Client: The target is homogentisate 1,2-dioxygenase from Sphingomonas.

Target sequence: MKFLIGATALLLAVPAAAQTAETPDCRVTTPAYPGPLATWPKPTVSDGKLIAVGQATKLVLVPQAKLTYAVKPQKDGLGAVLTVQVMEKGRYQIASSGRVWIDVVHAGGALASVEHGHGAACSGIAKIVQFDLEPGPYTIALSGGTSPDLTLLIAPAS

Starting minibinder: SSRENRIDYAAVSEADFEQYLNPMIRYMRKRYGGEAREKIRRFLRSLIADVEISVREAEEEARSAGSREAARAARRLRAHLRILRRFLRRFSG

Modelled complex:
Amino acid sequence: MKFLIGATALLLAVPAAAQTAETPDCRVTTPAYPGPLATWPKPTVSDGKLIAVGQATKLVLVPQAKLTYAVKPQKDGLGAVLTVQVMEKGRYQIASSGRVWIDVVHAGGALASVEHGHGAACSGIAKIVQFDLEPGPYTIALSGGTSPDLTLLIAPAS
Amino acid sequence: SSRENRIDYAAVSEADFEQYLNPMIRYMRKRYGGEAREKIRRFLRSLIADVEISVREAEEEARSAGSREAARAARRLRAHLRILRRFLRRFSG
């Protein structure tokens, strides 16, 4: 005696969990700092003009009148003029803890950014700007800051 | 040319220069694995070459203009060369 119950497999479409636009509770949300951003929560303190790729640095921004810009600043306010050495061709992200204008300067000209975005919720990253860079030295020119304290990180995008 | 983009090393204190080199080396060690040693040596040699140019320029300005500021810049740049050469020795052999 063999009977096959032909079970029609009813594919129940499980509704994709609707992602609600909730403000995360930063007391219980653990931000992720993906590989290239891993140093973000452990910045070095520096008042220097040099920044290292891959290391978050706490800067003190100063009145822009005290600075020499190779390219006219986009905004008035507090700023910094920094140098970074790029060792490999690639896409780089520049993360900042505050709202500042970020120019990357090479050969006296500002480079076009390729993408803008924000950091992950609760990360303390207010802005990320991406640039395609060749090996060599670059100037990072910051302008339009409203606070003297800023954390900055340049790292590979991937 | 890369001269137009040269870092103003005379504007950087010795402490800040070391705080730049250490994390840059740590980044390269983590990023490049087995190739890191050679890349770090190339990085340090490139900086030495740049700073040597800056020393010559600062010393020329000190002589030609009698500038005490340029003379102080030259002394700081020579201190940075000593730091760079010390770092490079860590990766010798």

Consultant: All structures and outcomes here are computed predictions, not measurements.

Client: What does Y20F do to the binder?

Consultant: It is predicted to bind worse, so we keep the starting design. Y20, in the first helix, rests against the target's L50, I51 and A52. Phenylalanine lacks only the hydroxyl and meets the same residues, while binder I7 gains contact with target P137. These contacts don't explain the decline.

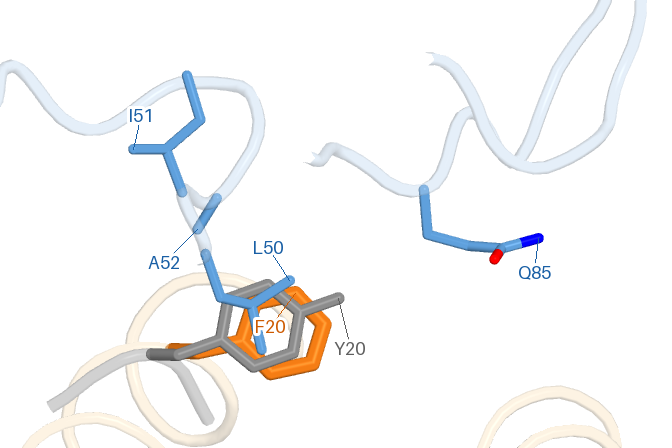
Y20F beside target L50, I51, A52 and Q85, with the old side chain gray, the new one orange and target residues blue. Throughout, dashed lines are the polar contacts of just the one model drawn; some don't hold up in repeat predictions, and the text doesn't count them.

Client: How about A11L+F43V?

Consultant: That pair is expected to hurt badly. A11, in a loop, only grazes target K49, while F43, in the second helix, lies against target Q85 and M87. The mutant has no reliable placement on the target. Valine may be too short to replace the ring, or leucine may crowd the loop; we can't separate the two.

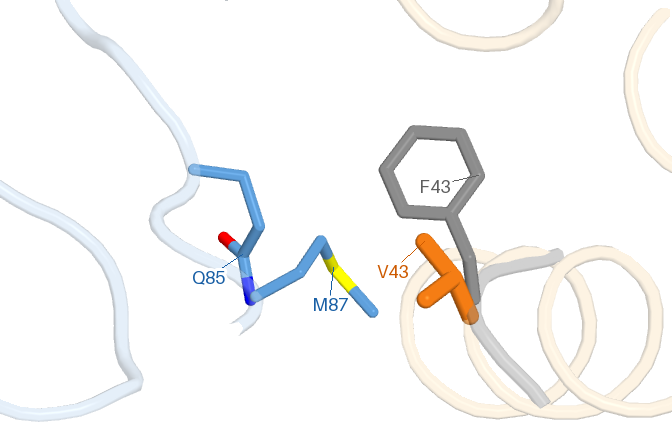
F43V near target Q85 and M87, with the mutant superimposed on the earlier design's pose.

Client: And D16N+R45E?

Consultant: This mutant is predicted to bind worse. In the first helix, D16 sits near the target's similarly charged D47 and hydrogen bonds to the backbone of G48. Asparagine bonds to D47 instead. Binder position 45, in the second helix, has no lasting contact either way. Elsewhere, binder V12 leaves target L50, and binder K39 loses its salt bridge to target E88. Those losses may outweigh the relief of charge repulsion.

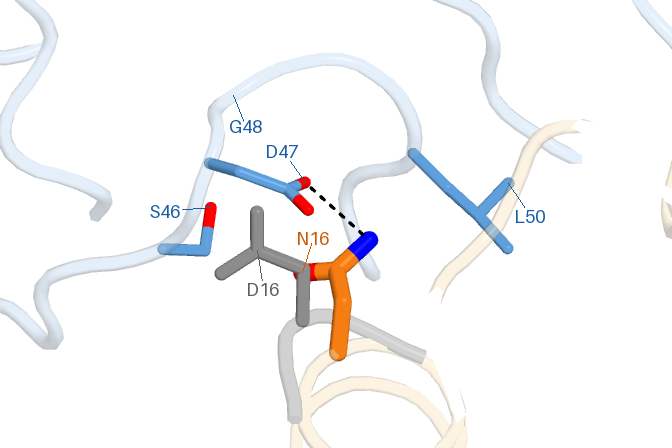
D16N with target S46, D47, G48 and L50.

Client: What happens with R26H?

Consultant: It is predicted to be harmful. R26 reaches from the first helix to hydrogen bond with target Q55. Histidine makes no steady contact, probably because it is too short to span the gap.

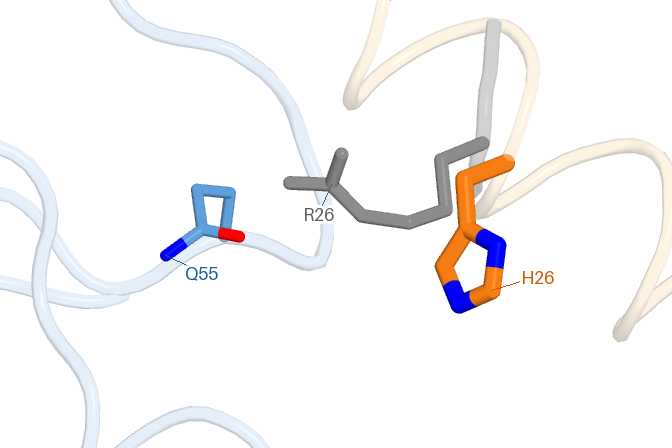
R26H and target Q55.

Client: What about Y27A?

Consultant: The prediction is for much worse binding. Y27, also in the first helix, covers target V53, G54 and P156. With alanine there, no convincing complex emerges. A methyl group presumably cannot cover this largely nonpolar patch.

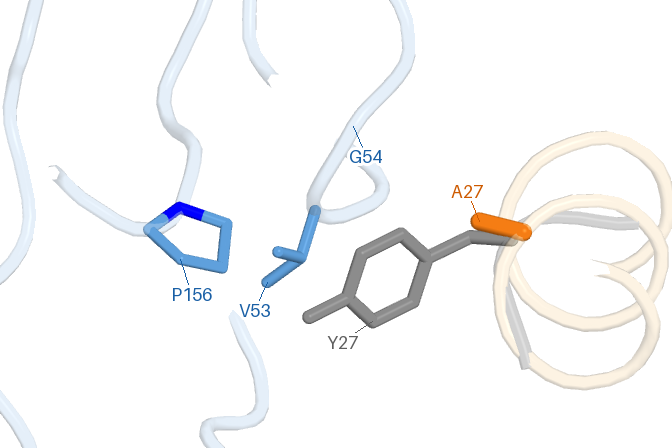
Y27A near target V53, G54 and P156, with the mutant overlaid on the earlier design's pose.

Client: How does Q19I fare?

Consultant: It is expected to hurt a great deal. Q19, in the first helix, only brushes the target's V45 and S46, and isoleucine is equally marginal against T44 and V45. A branched, nonpolar side chain may suit this edge poorly, but the contacts don't account for so large an effect.

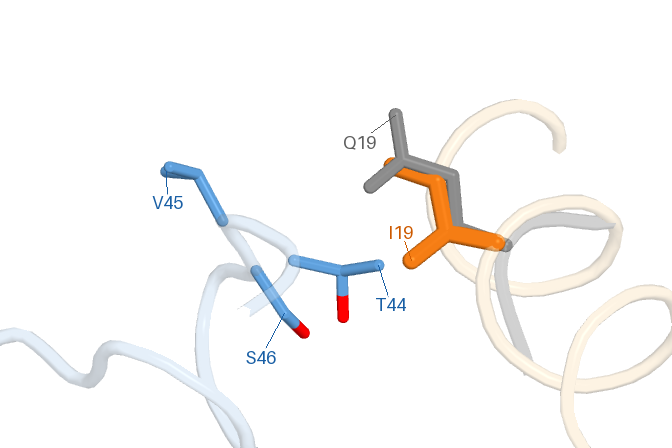
Q19I alongside target T44, V45 and S46.

Client: And V12L?

Consultant: That mutation is predicted to be very harmful. V12 sits in the loop before the first helix and presses on target L50, as do binder I7, F17 and Y20. With leucine, the binding position becomes uncertain. The cluster around L50 may have no room for a longer, differently branched side chain.

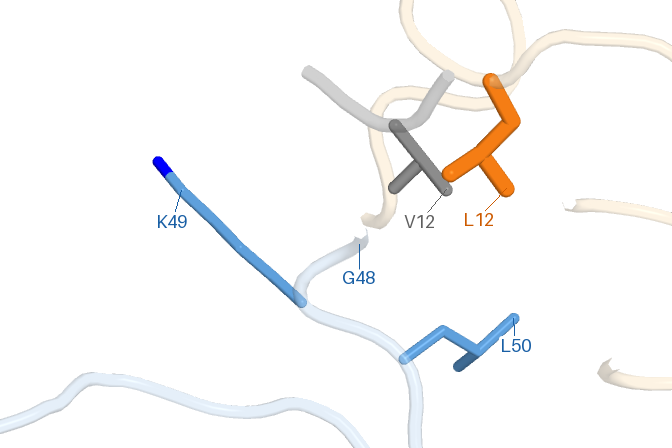
V12L near target G48, K49 and L50.

Client: What does M24Q+K30R do?

Consultant: It is expected to help, and becomes the best design so far. Both positions are in the first helix. M24 touches target A52, V53 and M87. Glutamine keeps A52 and hydrogen bonds to the backbone of V53. K30 has no steady partner, whereas arginine just reaches target T39 and G54. Binder I7 also picks up target P137. Satisfying an exposed backbone group is a plausible benefit, though neither mutation can take the credit alone.

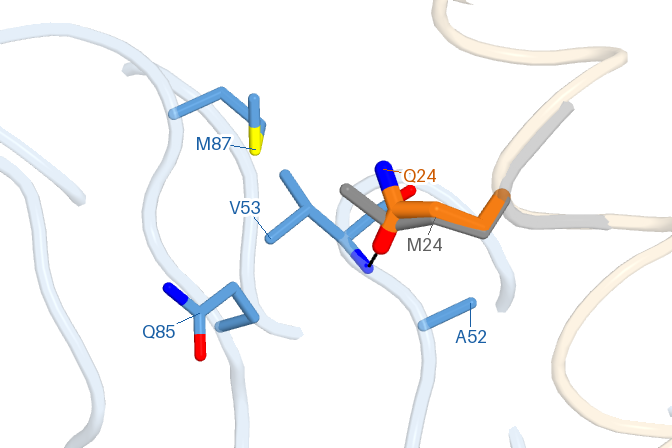
M24Q with target A52, V53, Q85 and M87.

Client: Building on that, what about R31Q?

Consultant: It is predicted to bind far worse. R31, in the first helix, lies against target P156 and hydrogen bonds to the backbone of S158. Glutamine holds neither contact, and binder Y9 comes away from target L50. Arginine's length probably matters, and its charge may suit the end of the target chain.

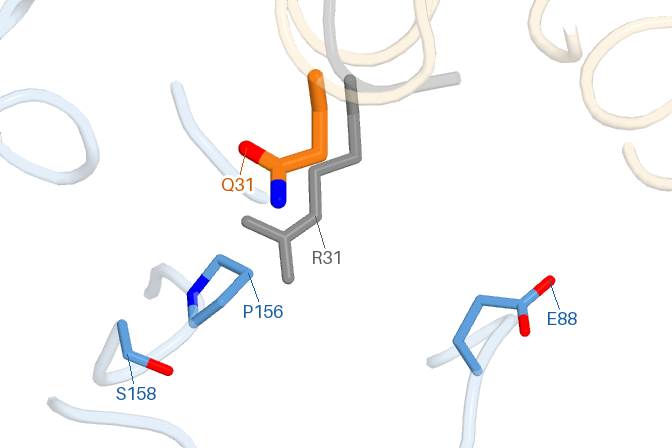
R31Q near target E88, P156 and S158.

Client: And D16N by itself?

Consultant: It is predicted to be harmless, but no improvement, so D16 stays. In this design the aspartate hardly meets target D47 and G48, while asparagine rests on D47 and hydrogen bonds to it. This points toward R45E as the trouble in the earlier pair, although the background has changed.

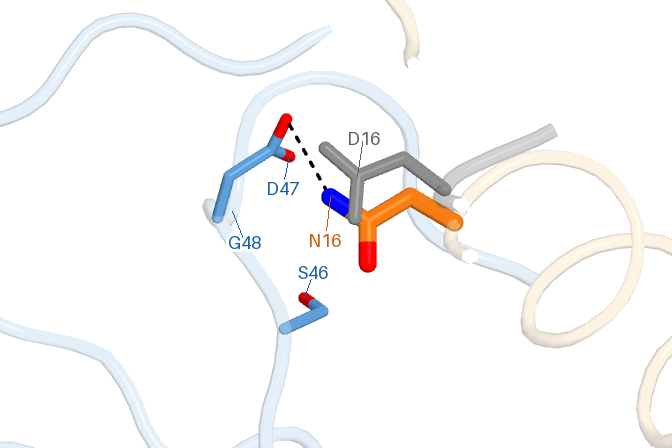
D16N beside target S46, D47 and G48.

Client: What about F43R?

Consultant: Expect it to hurt severely. The ring against target Q85 and M87 gives way to a flexible, charged side chain, and the prediction no longer settles on a bound arrangement. Together with the mutant containing F43V, this suggests a need for nonpolar bulk beside the target's methionine.

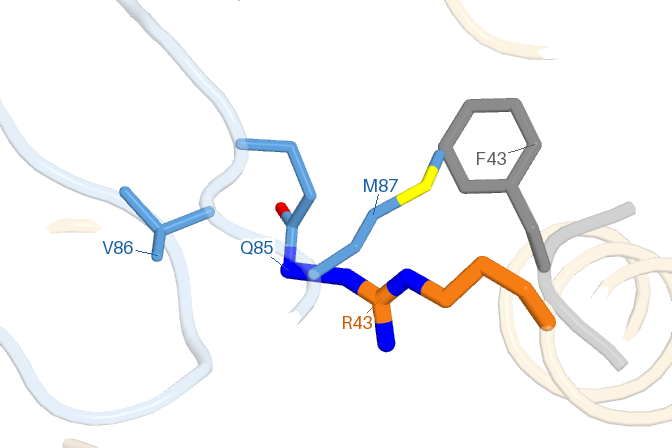
F43R near target Q85, V86 and M87.

Client: How does P23N do?

Consultant: It is predicted to bind better, making this the best design so far. P23, within the first helix, touches target A52 and Q55. Asparagine keeps Q55 and adds a hydrogen bond to T44, while binder R30 now bonds to the backbone of target G54. Replacing proline also restores a backbone NH, which may let the helix sit more comfortably.

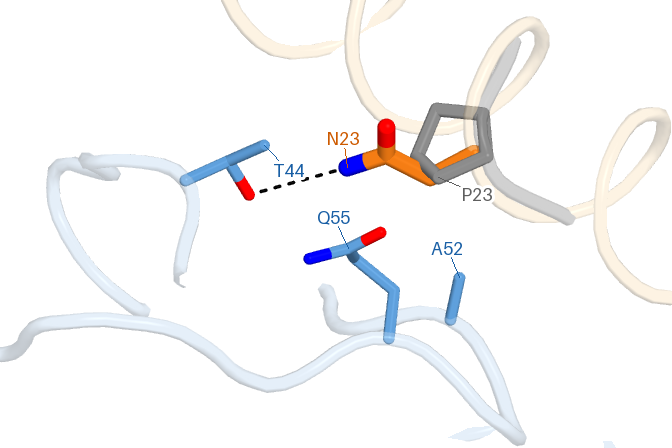
P23N with target T44, A52 and Q55.

Client: And D16F+Y20Q on that design?

Consultant: The pair is predicted to be strongly harmful. Phenylalanine removes the repulsion with target D47 and spreads over S46, D47, G48 and L50. Glutamine keeps L50 and bonds to its backbone, but gives up tyrosine's contacts with I51 and A52. Binder I7 and S13 gain contacts, yet Q24 loses target A52 and R30 loses its bond to target G54. Removing the tyrosine ring may unsettle the helix, though D16F could also contribute.

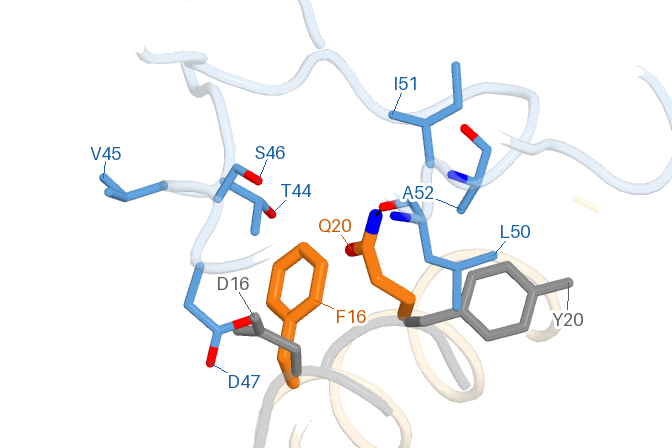
D16F+Y20Q with target T44, V45, S46, D47, L50, I51 and A52.

Client: What about S46V in the binder?

Consultant: It is predicted to be helpful, and joins the best design so far. This serine in the second helix has no steady target contact, and valine only skims target Q85 and M87. However, binder I7 gains target Q85, and binder R42 bonds to the backbone of M87. The benefit may be indirect, with a small nonpolar group helping to seat its neighbors.

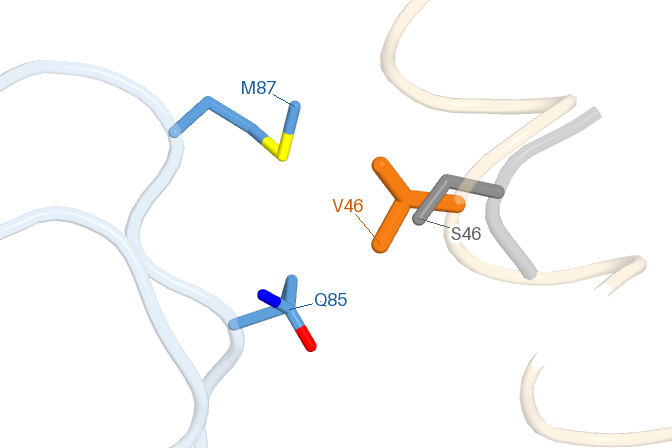
Binder S46V beside target Q85 and M87.

Client: How about R6H?

Consultant: It is expected to make little difference, and isn't kept. Neither residue at this loop position holds on to the target. Binder N5 loses contact with target A107, apparently at little cost.

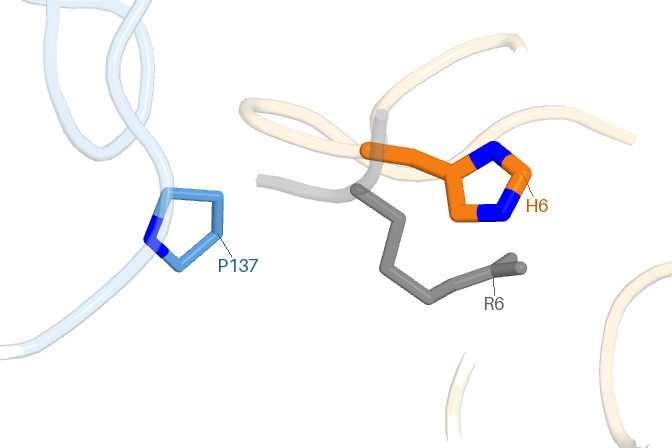
R6H near target P137.

Client: And Y27M+R42K?

Consultant: It is predicted to bind about as well, so the best design so far stands. Methionine trades tyrosine's V53 and P156 contacts for target T39 and Q55, keeping G54. In the second helix, lysine still touches target M87 but loses arginine's backbone bond there and its salt bridge to E88. Binder Q24 gains packing on target V53 and R26 bonds to Q55, while Y32 leaves E88. Gains and losses may cancel. Methionine seems to offer the bulk that alanine lacks.

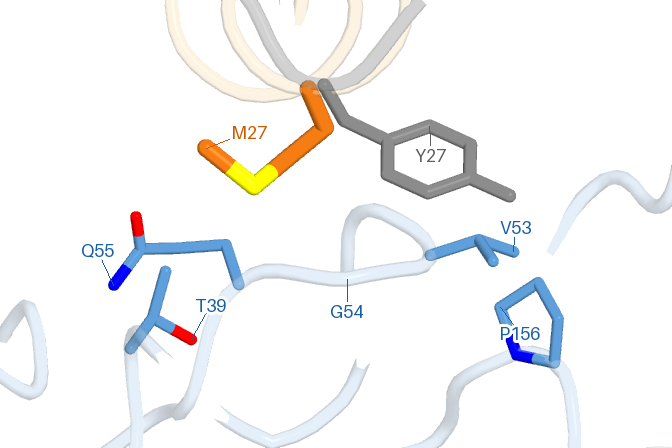
Y27M with target T39, V53, G54, Q55 and P156.

Client: What does D16S+L47W do?

Consultant: It is expected to hurt substantially. Serine replaces the repulsion with target D47 by a hydrogen bond. The binder's L47, in the second helix, touches target Q85, as does tryptophan. Binder F43 gains Q85 and Y32 bonds to E88, but I7, Y9 and N23 lose target Q85, L50 and Q55, respectively. The large indole may displace its neighbors, although neither mutation is isolated.

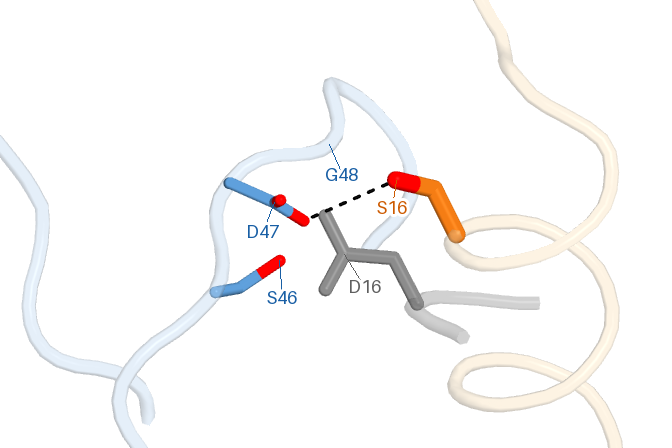
D16S near target S46, D47 and G48.

Client: And D16N on the current design?

Consultant: Again it is predicted to be harmless, without gain, and isn't carried forward. Asparagine removes the repulsion and bonds to target D47, while binder R42 loses its bond to the backbone of target M87. Fixing an apparent charge clash need not improve the whole interface.

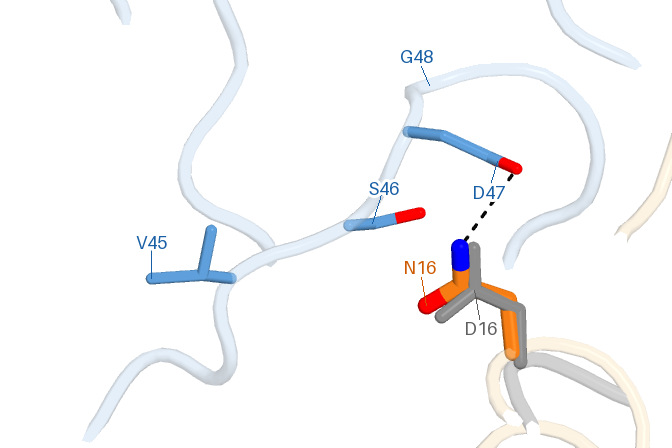
D16N with target V45, S46, D47 and G48.

Client: Which design comes out best overall?

Consultant: The one carrying P23N+M24Q+K30R+S46V. It is predicted to bind far better than the start, with a confidently modelled interface.

Final sequence: SSRENRIDYAAVSEADFEQYLNNQIRYMRRRYGGEAREKIRRFLRVLIADVEISVREAEEEARSAGSREAARAARRLRAHLRILRRFLRRFSG

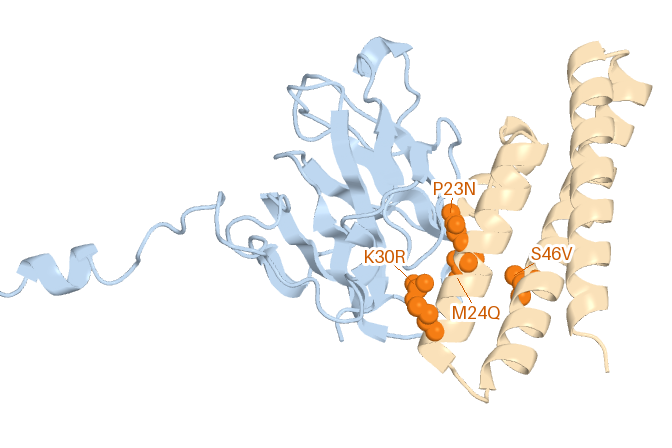
The final complex, with the target pale blue, the binder pale orange and side chains that differ from the start as orange spheres.

Client: So what does this target want from a binder?

Consultant: The predictions favor a close-fitting, largely nonpolar cluster around target L50, made by binder I7, Y9, V12, F17 and Y20. Valine is preferred to leucine at 12, and tyrosine to phenylalanine at 20. Target V53, G54 and P156 call for bulk at binder 27, where tyrosine serves and methionine is tolerated alongside R42K. Target M87 and Q85 favor F43, with V46 and L47 nearby.

Around these patches, the predictions favor polar side chains that reach a partner, often the target's backbone: Q24 to V53, R31 to S158 and R42 to M87. Q24 is supported only together with R30. Binder K39 and R42 complement target E88, and N23 beside target Q55 is preferred to proline.

They argue against stripping position 27 to alanine, shortening the arginines at 26 and 31, putting a charge at 43 or placing isoleucine at 19. Neutralizing binder D16 with asparagine brings no predicted gain, and a new hydrogen bond is no assurance of improvement when established contacts are lost.